# Mutating a minibinder against a Campylobacter HicB antitoxin

The target was the HicB family antitoxin of a type II toxin-antitoxin system from Campylobacter sp.

Target sequence: MKDLAYYMSLPYEIKVKKLSKEEGGGFGAQMPIFEPFALFFGQGESEAEAIEDLWQAFAAHVEDALKHGDFIPEPTKPLSKNYAIAMKTNIMEQIDKEASRLGISRSALIAVGIQDYIKRNSI

Starting binder sequence: MRLVKVSHVRLPPDADEVDVDEIIEDLRRRFRRQLAEILDDDVEPRRLGDNRYLFDNGVRLEYRRVRNGAIFRFYRE

Modelled complex:
Amino acid sequence: MKDLAYYMSLPYEIKVKKLSKEEGGGFGAQMPIFEPFALFFGQGESEAEAIEDLWQAFAAHVEDALKHGDFIPEPTKPLSKNYAIAMKTNIMEQIDKEASRLGISRSALIAVGIQDYIKRNSI
Amino acid sequence: MRLVKVSHVRLPPDADEVDVDEIIEDLRRRFRRQLAEILDDDVEPRRLGDNRYLFDNGVRLEYRRVRNGAIFRFYRE
């Protein structure tokens, strides 16, 4: 079962920037992979403080998402290649519609769906 | 109803109430493109209940207080 500790261990990319005076100054931090799904950020007087604040916001988000059964994106590092497949148009249209609804790529949805099928059909 | 976005906002520990208008404007400053996907610049909230709001474009907001802020959940339909 994937819990908070599982997600806290994953290598999410963090983007840190110096904030303008209008943004409140100091530093801000965020995780770009979450942009289609969630808006949370960390802020602090230093980059380190902003990152620590970000992890607290991330933990709160993950806890809420787990409680509601919401999708939580995971960073991936596997090598990827382009593959060509023949697929019925109506099936691909269903995949594209669902991917758009979730805010992820066609490839990401296909991978998640197949991994889920494989998991359900293993002992 | 369909969940379209979740936002985590910080509130002062001693805040008595959640100023939804101010929070939405702060989110527009920080996440302009992402928030525009669900709320155009001129869309205003109208309160439906204690922690529930309806925007002019039909988006619904439910929020709850958490230790250092609030979690805003946006729904469509």

All structures here were computed, so every effect on binding is a prediction rather than a measurement.

## 1. F31E

Phe31, in a binder loop, lay against the target's Leu39, Phe40 and Phe41. Replacing it with glutamate reduced predicted binding, and the starting design remained the template. Glu31 reached only Leu39, and binder residues 5, 7 and 10 each lost a hydrogen bond to the target backbone. A carboxylate, costly to strip of water, was probably a poor partner for this hydrophobic patch.

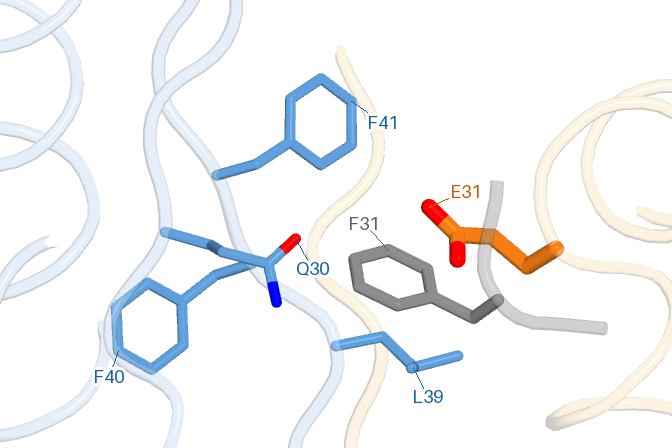
F31E near target Leu39, Phe40 and Phe41, with the old side chain gray, the new one orange and target residues blue. Here and below, any dashes link polar atoms that lie close in one sampled model; the discussion ignores those that don't recur across predictions.

## 2. R73Q

Arg73, on the binder's fifth strand, formed salt bridges with target Asp64 and Asp70 and rested against His68. With glutamine there, the modelled interaction got much weaker, and the mutation was dropped. The variant could not be placed reliably on the target, so its contacts are unknown, but a neutral amide cannot replace those salt bridges.

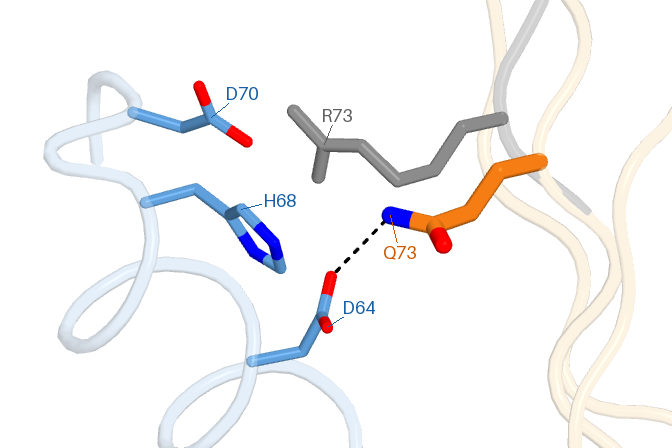
R73Q with target Asp64, His68 and Asp70.

## 3. H8Y

His8, on the binder's first strand, paired its backbone with target Leu39 and touched Ala60. Tyrosine increased predicted affinity, and this variant became the template. Tyr8 kept both contacts and also reached target Ala57. The larger ring probably covered more of the helix surface left open by the two small alanines.

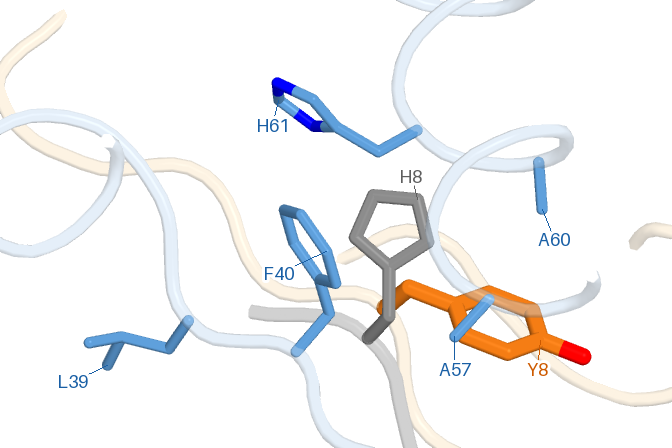
H8Y with target Leu39, Phe40, Ala57, Ala60 and His61.

## 4. V6P

On the same strand, Val6 made backbone hydrogen bonds with target Phe37 and Leu39 and leaned on His61. Proline was predicted to weaken binding, so the template stayed as it was. Pro6 retained the Leu39 bond and touched target Ala38 and His61, but the Phe37 bond disappeared, as did binder Arg10's bond to the target Asp53 backbone. Proline has no amide hydrogen to donate, and in this setting the new packing apparently did not compensate.

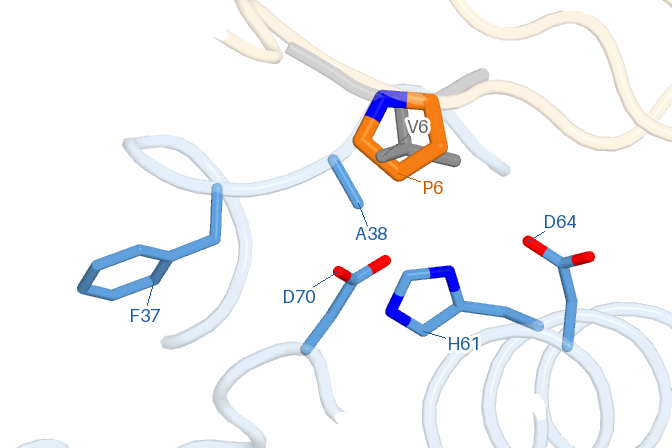
V6P with target Phe37, Ala38 and His61.

## 5. I71M

Ile71, on the binder's fifth strand, sat against target Asp64. Methionine left predicted binding essentially unchanged and was not adopted. It made the same contact, suggesting that isoleucine's branched shape was not needed here.

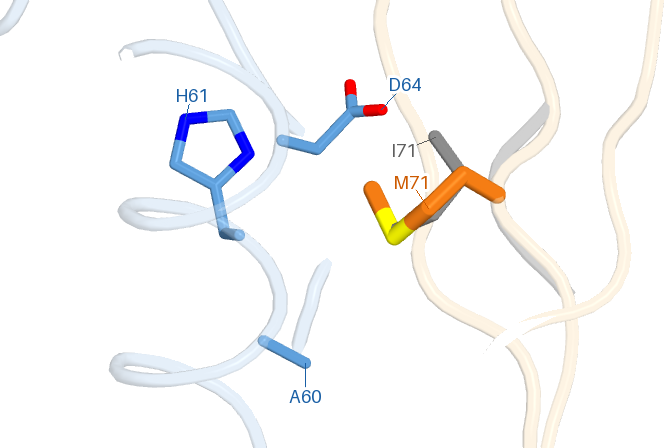
I71M with target Ala60, His61 and Asp64.

## 6. L3K

Leu3, early in the binder's first strand, only grazed target Asp70. On mutation to lysine, predicted affinity decreased sharply, and leucine stayed. Lys3 found no lasting partner despite the nearby acid. Binder Lys5 lost its contacts with target Glu35 and Leu39, and binder Val6 its backbone bond to Phe37, so leucine may have helped to position the strand.

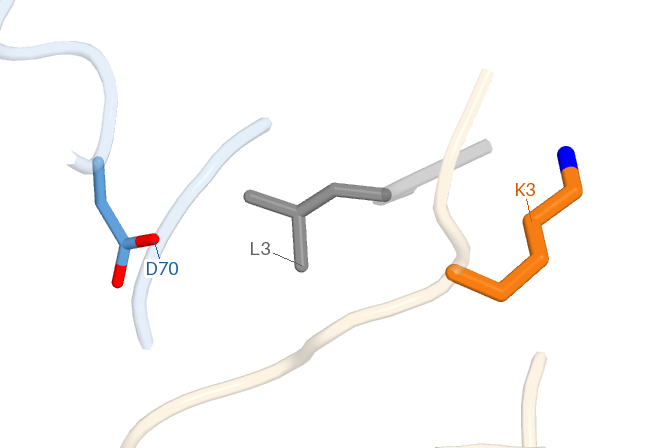
L3K with target Asp70.

## 7. R10K

Arg10, further along that strand, held target Asp53 through a salt bridge and a hydrogen bond to its backbone. The lysine variant was predicted to bind about as tightly, and the template kept arginine. Lys10 preserved only the salt bridge, which suggests that the hydrogen bond contributed little.

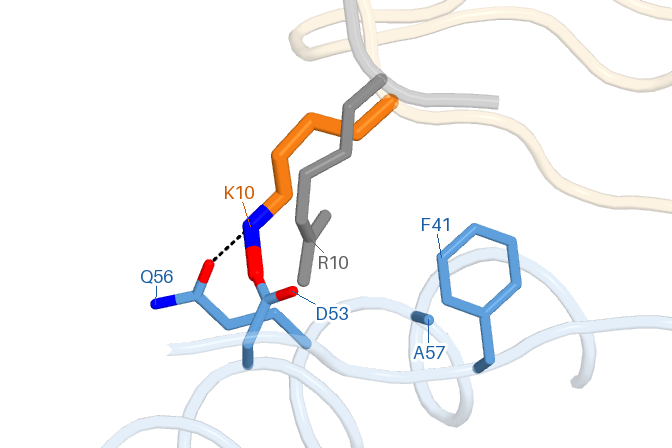
R10K with target Phe41, Asp53, Gln56 and Ala57.

## 8. R29H

Arg29, in the binder's first helix, made only glancing contact with target Glu22. With histidine, the modelled interaction stayed about the same, and the mutation was not kept. His29 was equally peripheral. Its neighbour Arg30 lost a hydrogen bond to the backbone of target Glu23, at no evident cost.

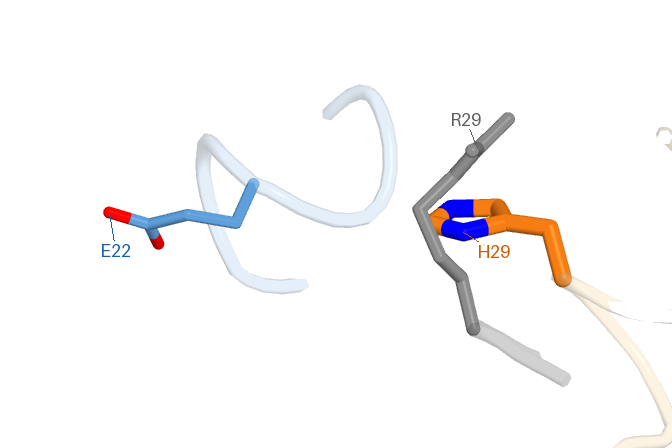
R29H with target Glu22.

## 9. R10N/R30K

This variant changed two binder arginines: Arg10, the partner of target Asp53, and Arg30 in the first helix, which lay on target Phe41 and hydrogen-bonded to Gln43 and the Glu23 backbone. Predicted binding was greatly reduced, and neither mutation was retained. Asn10 hydrogen-bonded to Asp53 without a salt bridge, while Lys30 kept Glu23 and Phe41 but lost Gln43. Losing the charge at position 10 is a plausible cause, although the two effects cannot be separated.

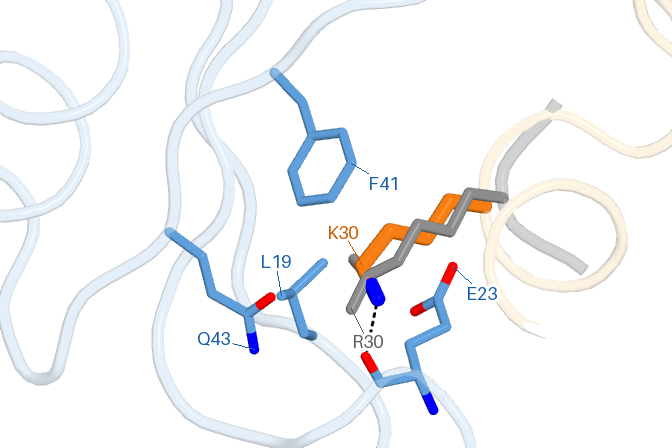
R30K with target Leu19, Glu23, Phe41 and Gln43.

## 10. R73D

Aspartate reversed the charge of binder Arg73, which bridged target Asp64 and Asp70. The variant was predicted to bind more weakly and was set aside. Asp73 made no stable contact, and the binder shifted: its Arg2 now paired with target Asp70, and its Lys5 backbone with Leu39. Repulsion between the acids probably disfavored the original arrangement.

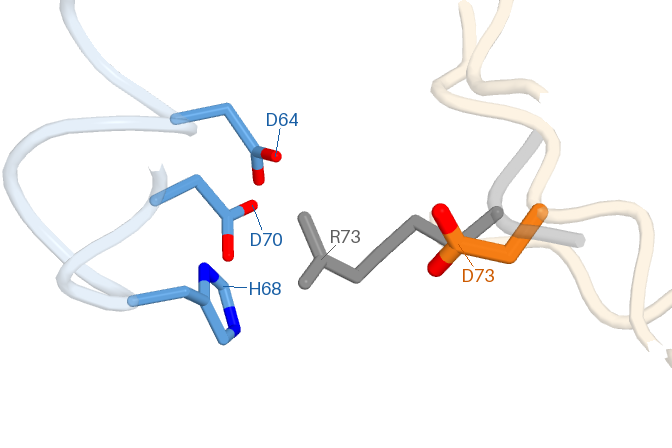
R73D with target Asp64, His68 and Asp70.

## 11. S7A

Ser7, on the binder's first strand, touched target Leu39 and hydrogen-bonded to its backbone. Alanine was predicted to strengthen binding and joined H8Y in the template. Ala7 gave up the hydrogen bond but kept the packing. The contacts alone do not explain the gain, though a methyl group may suit the leucine better than a hydroxyl that must shed water.

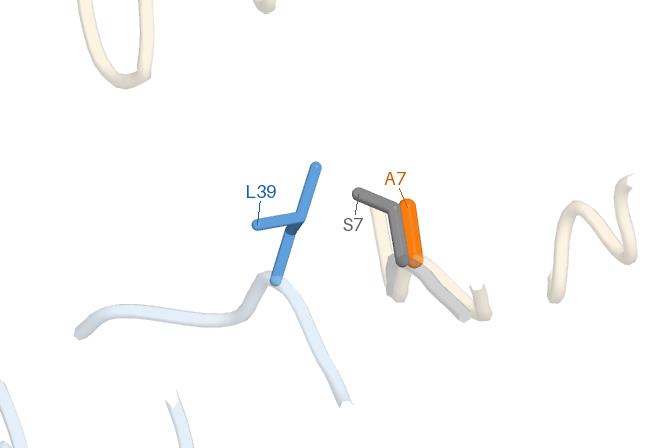
S7A with target Leu39.

## 12. F31V

Valine replaced the binder's Phe31, whose ring spanned target Leu39, Phe40 and Phe41. Predicted affinity hardly moved, and phenylalanine stayed. Val31 lost Phe40 but held the other two, while binder Lys5 gained packing against target Phe37 and Ala38. Set beside F31E, this suggests that nonpolar character mattered more than the ring itself.

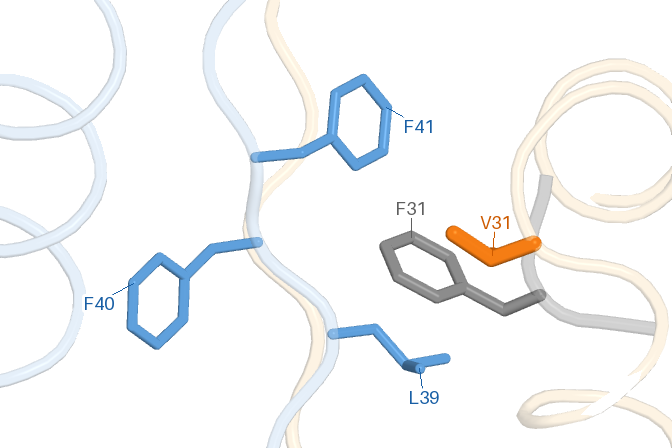
F31V with target Leu39, Phe40 and Phe41.

## 13. L3Y

In the current template, binder Leu3 rested against target Asp70. Tyrosine made the modelled interaction far weaker and was discarded. Tyr3 had no persistent contact with the target, a small change for so large an effect. As with lysine, leucine's particular fit may have been missed, but the contacts do not show how.

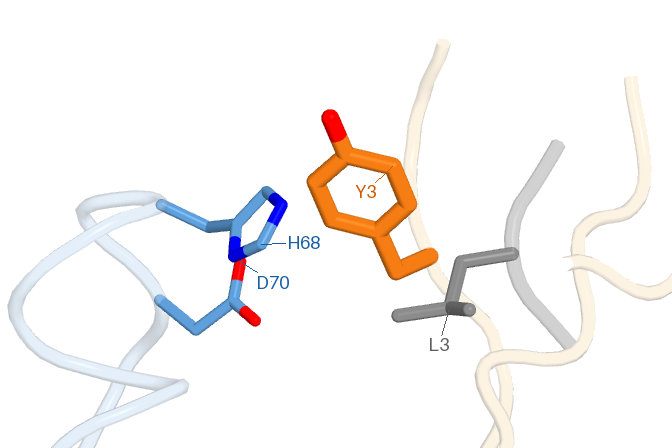
L3Y with target His68 and Asp70.

## 14. V6P/L35M

Proline again replaced binder Val6, which bonded to the backbone of target Phe37 and Leu39 and touched His61. Alongside it, methionine replaced Leu35 in the binder's second helix, which scarcely reached target Leu39. Predicted binding was improved, and both mutations entered the template.

Met35 settled against Leu39, while Pro6 kept its Leu39 bond and exchanged Phe37 and His61 for Ala38. Binder Lys5 lost its bond to target Pro36 but gained packing with Phe37 and Ala38, and binder Arg10 added a hydrogen bond to target Gln56. Fuller burial of Leu39 may have offset proline's cost. However, L35M was never tried alone, and V6P alone was tried before S7A, so neither mutation can take the credit.

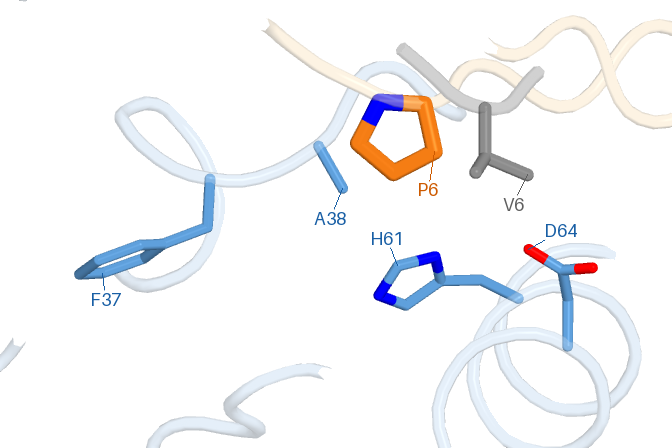
V6P with target Phe37, Ala38, His61 and Asp64.

## 15. R47Q

Arg47, on the binder's second strand, had no regular partner on the target. Predicted binding was effectively unchanged with glutamine, which was not carried forward. Gln47 did not engage the target either, as expected for a position outside the interface.

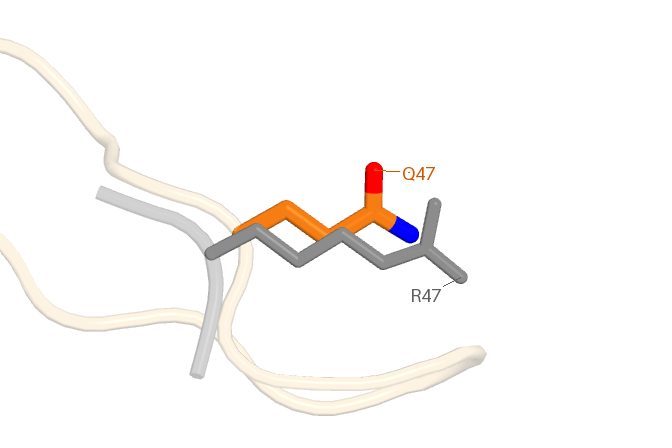
R47Q, with no target residue near enough to be drawn.

## 16. R73H

Binder Arg73 now hydrogen-bonded to target His68, as well as touching it and bridging Asp64 and Asp70. Histidine decreased predicted affinity steeply, so arginine remained. His73 managed only a hydrogen bond to Asp64, and binder Met35 came off target Leu39. Short and mostly neutral, histidine probably could not span the two acids.

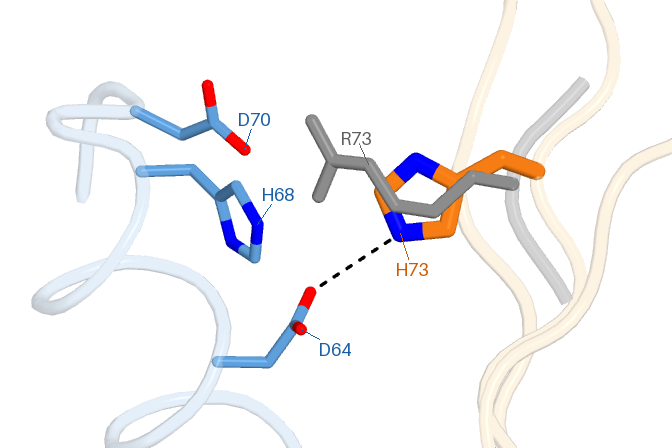
R73H with target Asp64, His68 and Asp70.

## 17. K5R/R73Q

Lys5, on the binder's first strand, lay along target Phe37, Ala38 and Leu39, while binder Arg73 engaged Asp64, His68 and Asp70. The double variant was predicted to bind much more weakly and was rejected. Arg5 touched target Pro36 and Phe37 and bonded to the Glu35 backbone, whereas Gln73 held no lasting contact. Given the earlier result for R73Q, the missing salt bridges could account for the loss, leaving the effect of K5R unknown.

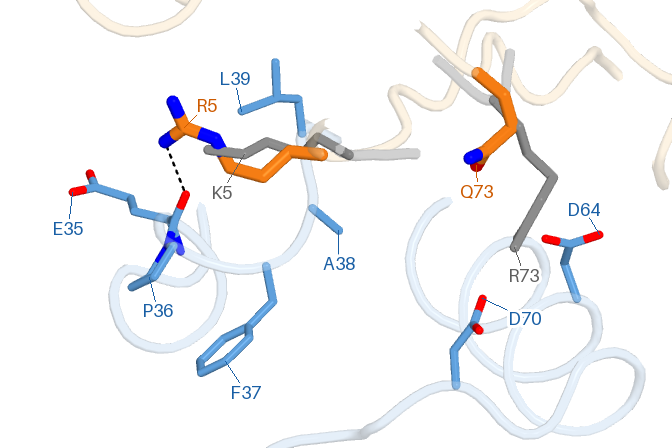
K5R/R73Q with target Glu35 through Leu39, Asp64 and Asp70.

## 18. R73E

Glutamate took the place of binder Arg73 beside target Asp64, His68 and Asp70. This was predicted to weaken binding severely, and the template stood. Glu73 brought its negative charge close to Asp64, and binder Met35 and Arg10 lost their respective contacts with target Leu39 and Gln56. Repulsion probably compounded the loss of the salt bridges.

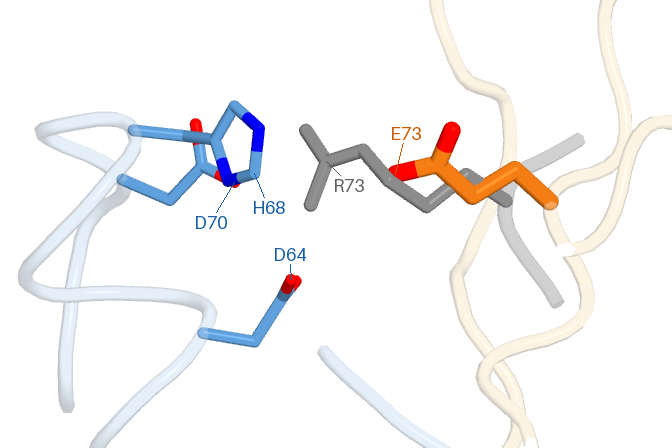
R73E with target Asp64, His68 and Asp70.

## The final design and what the target wants

The best design was variant 14, carrying V6P/S7A/H8Y/L35M. It was predicted to bind far more tightly than the starting design, and its interface was modelled with confidence.

Final binder sequence: MRLVKPAYVRLPPDADEVDVDEIIEDLRRRFRRQMAEILDDDVEPRRLGDNRYLFDNGVRLEYRRVRNGAIFRFYRE

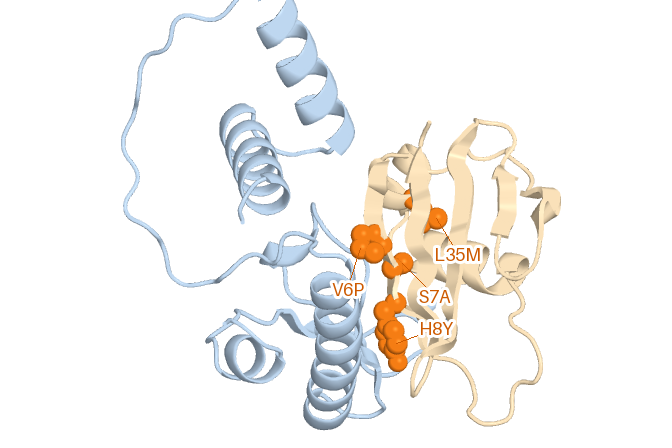
The final complex, with the target pale blue, the binder pale orange and side chains that differ from the start as orange spheres.

The predictions favored a binder strand that pairs with the backbone of target Leu39 through positions 6 and 8, with alanine at 7 and tyrosine at 8, whose ring covers target Ala57 and Ala60. They also favored nonpolar cover for the target's Leu39, Phe40 and Phe41 patch: phenylalanine or valine at binder position 31, and methionine at 35 in combination with proline at 6.

The target's acids were best met by positive charge. Arginine at binder position 73, spanning target Asp64 and Asp70, outperformed every replacement tried, while either arginine or lysine at 10 served for target Asp53. Binder positions 29, 47 and 71 tolerated the mutations tested. The predictions argued against an acid at 31 or 73, lysine or tyrosine in place of Leu3, V6P on its own, and the R10N/R30K pair.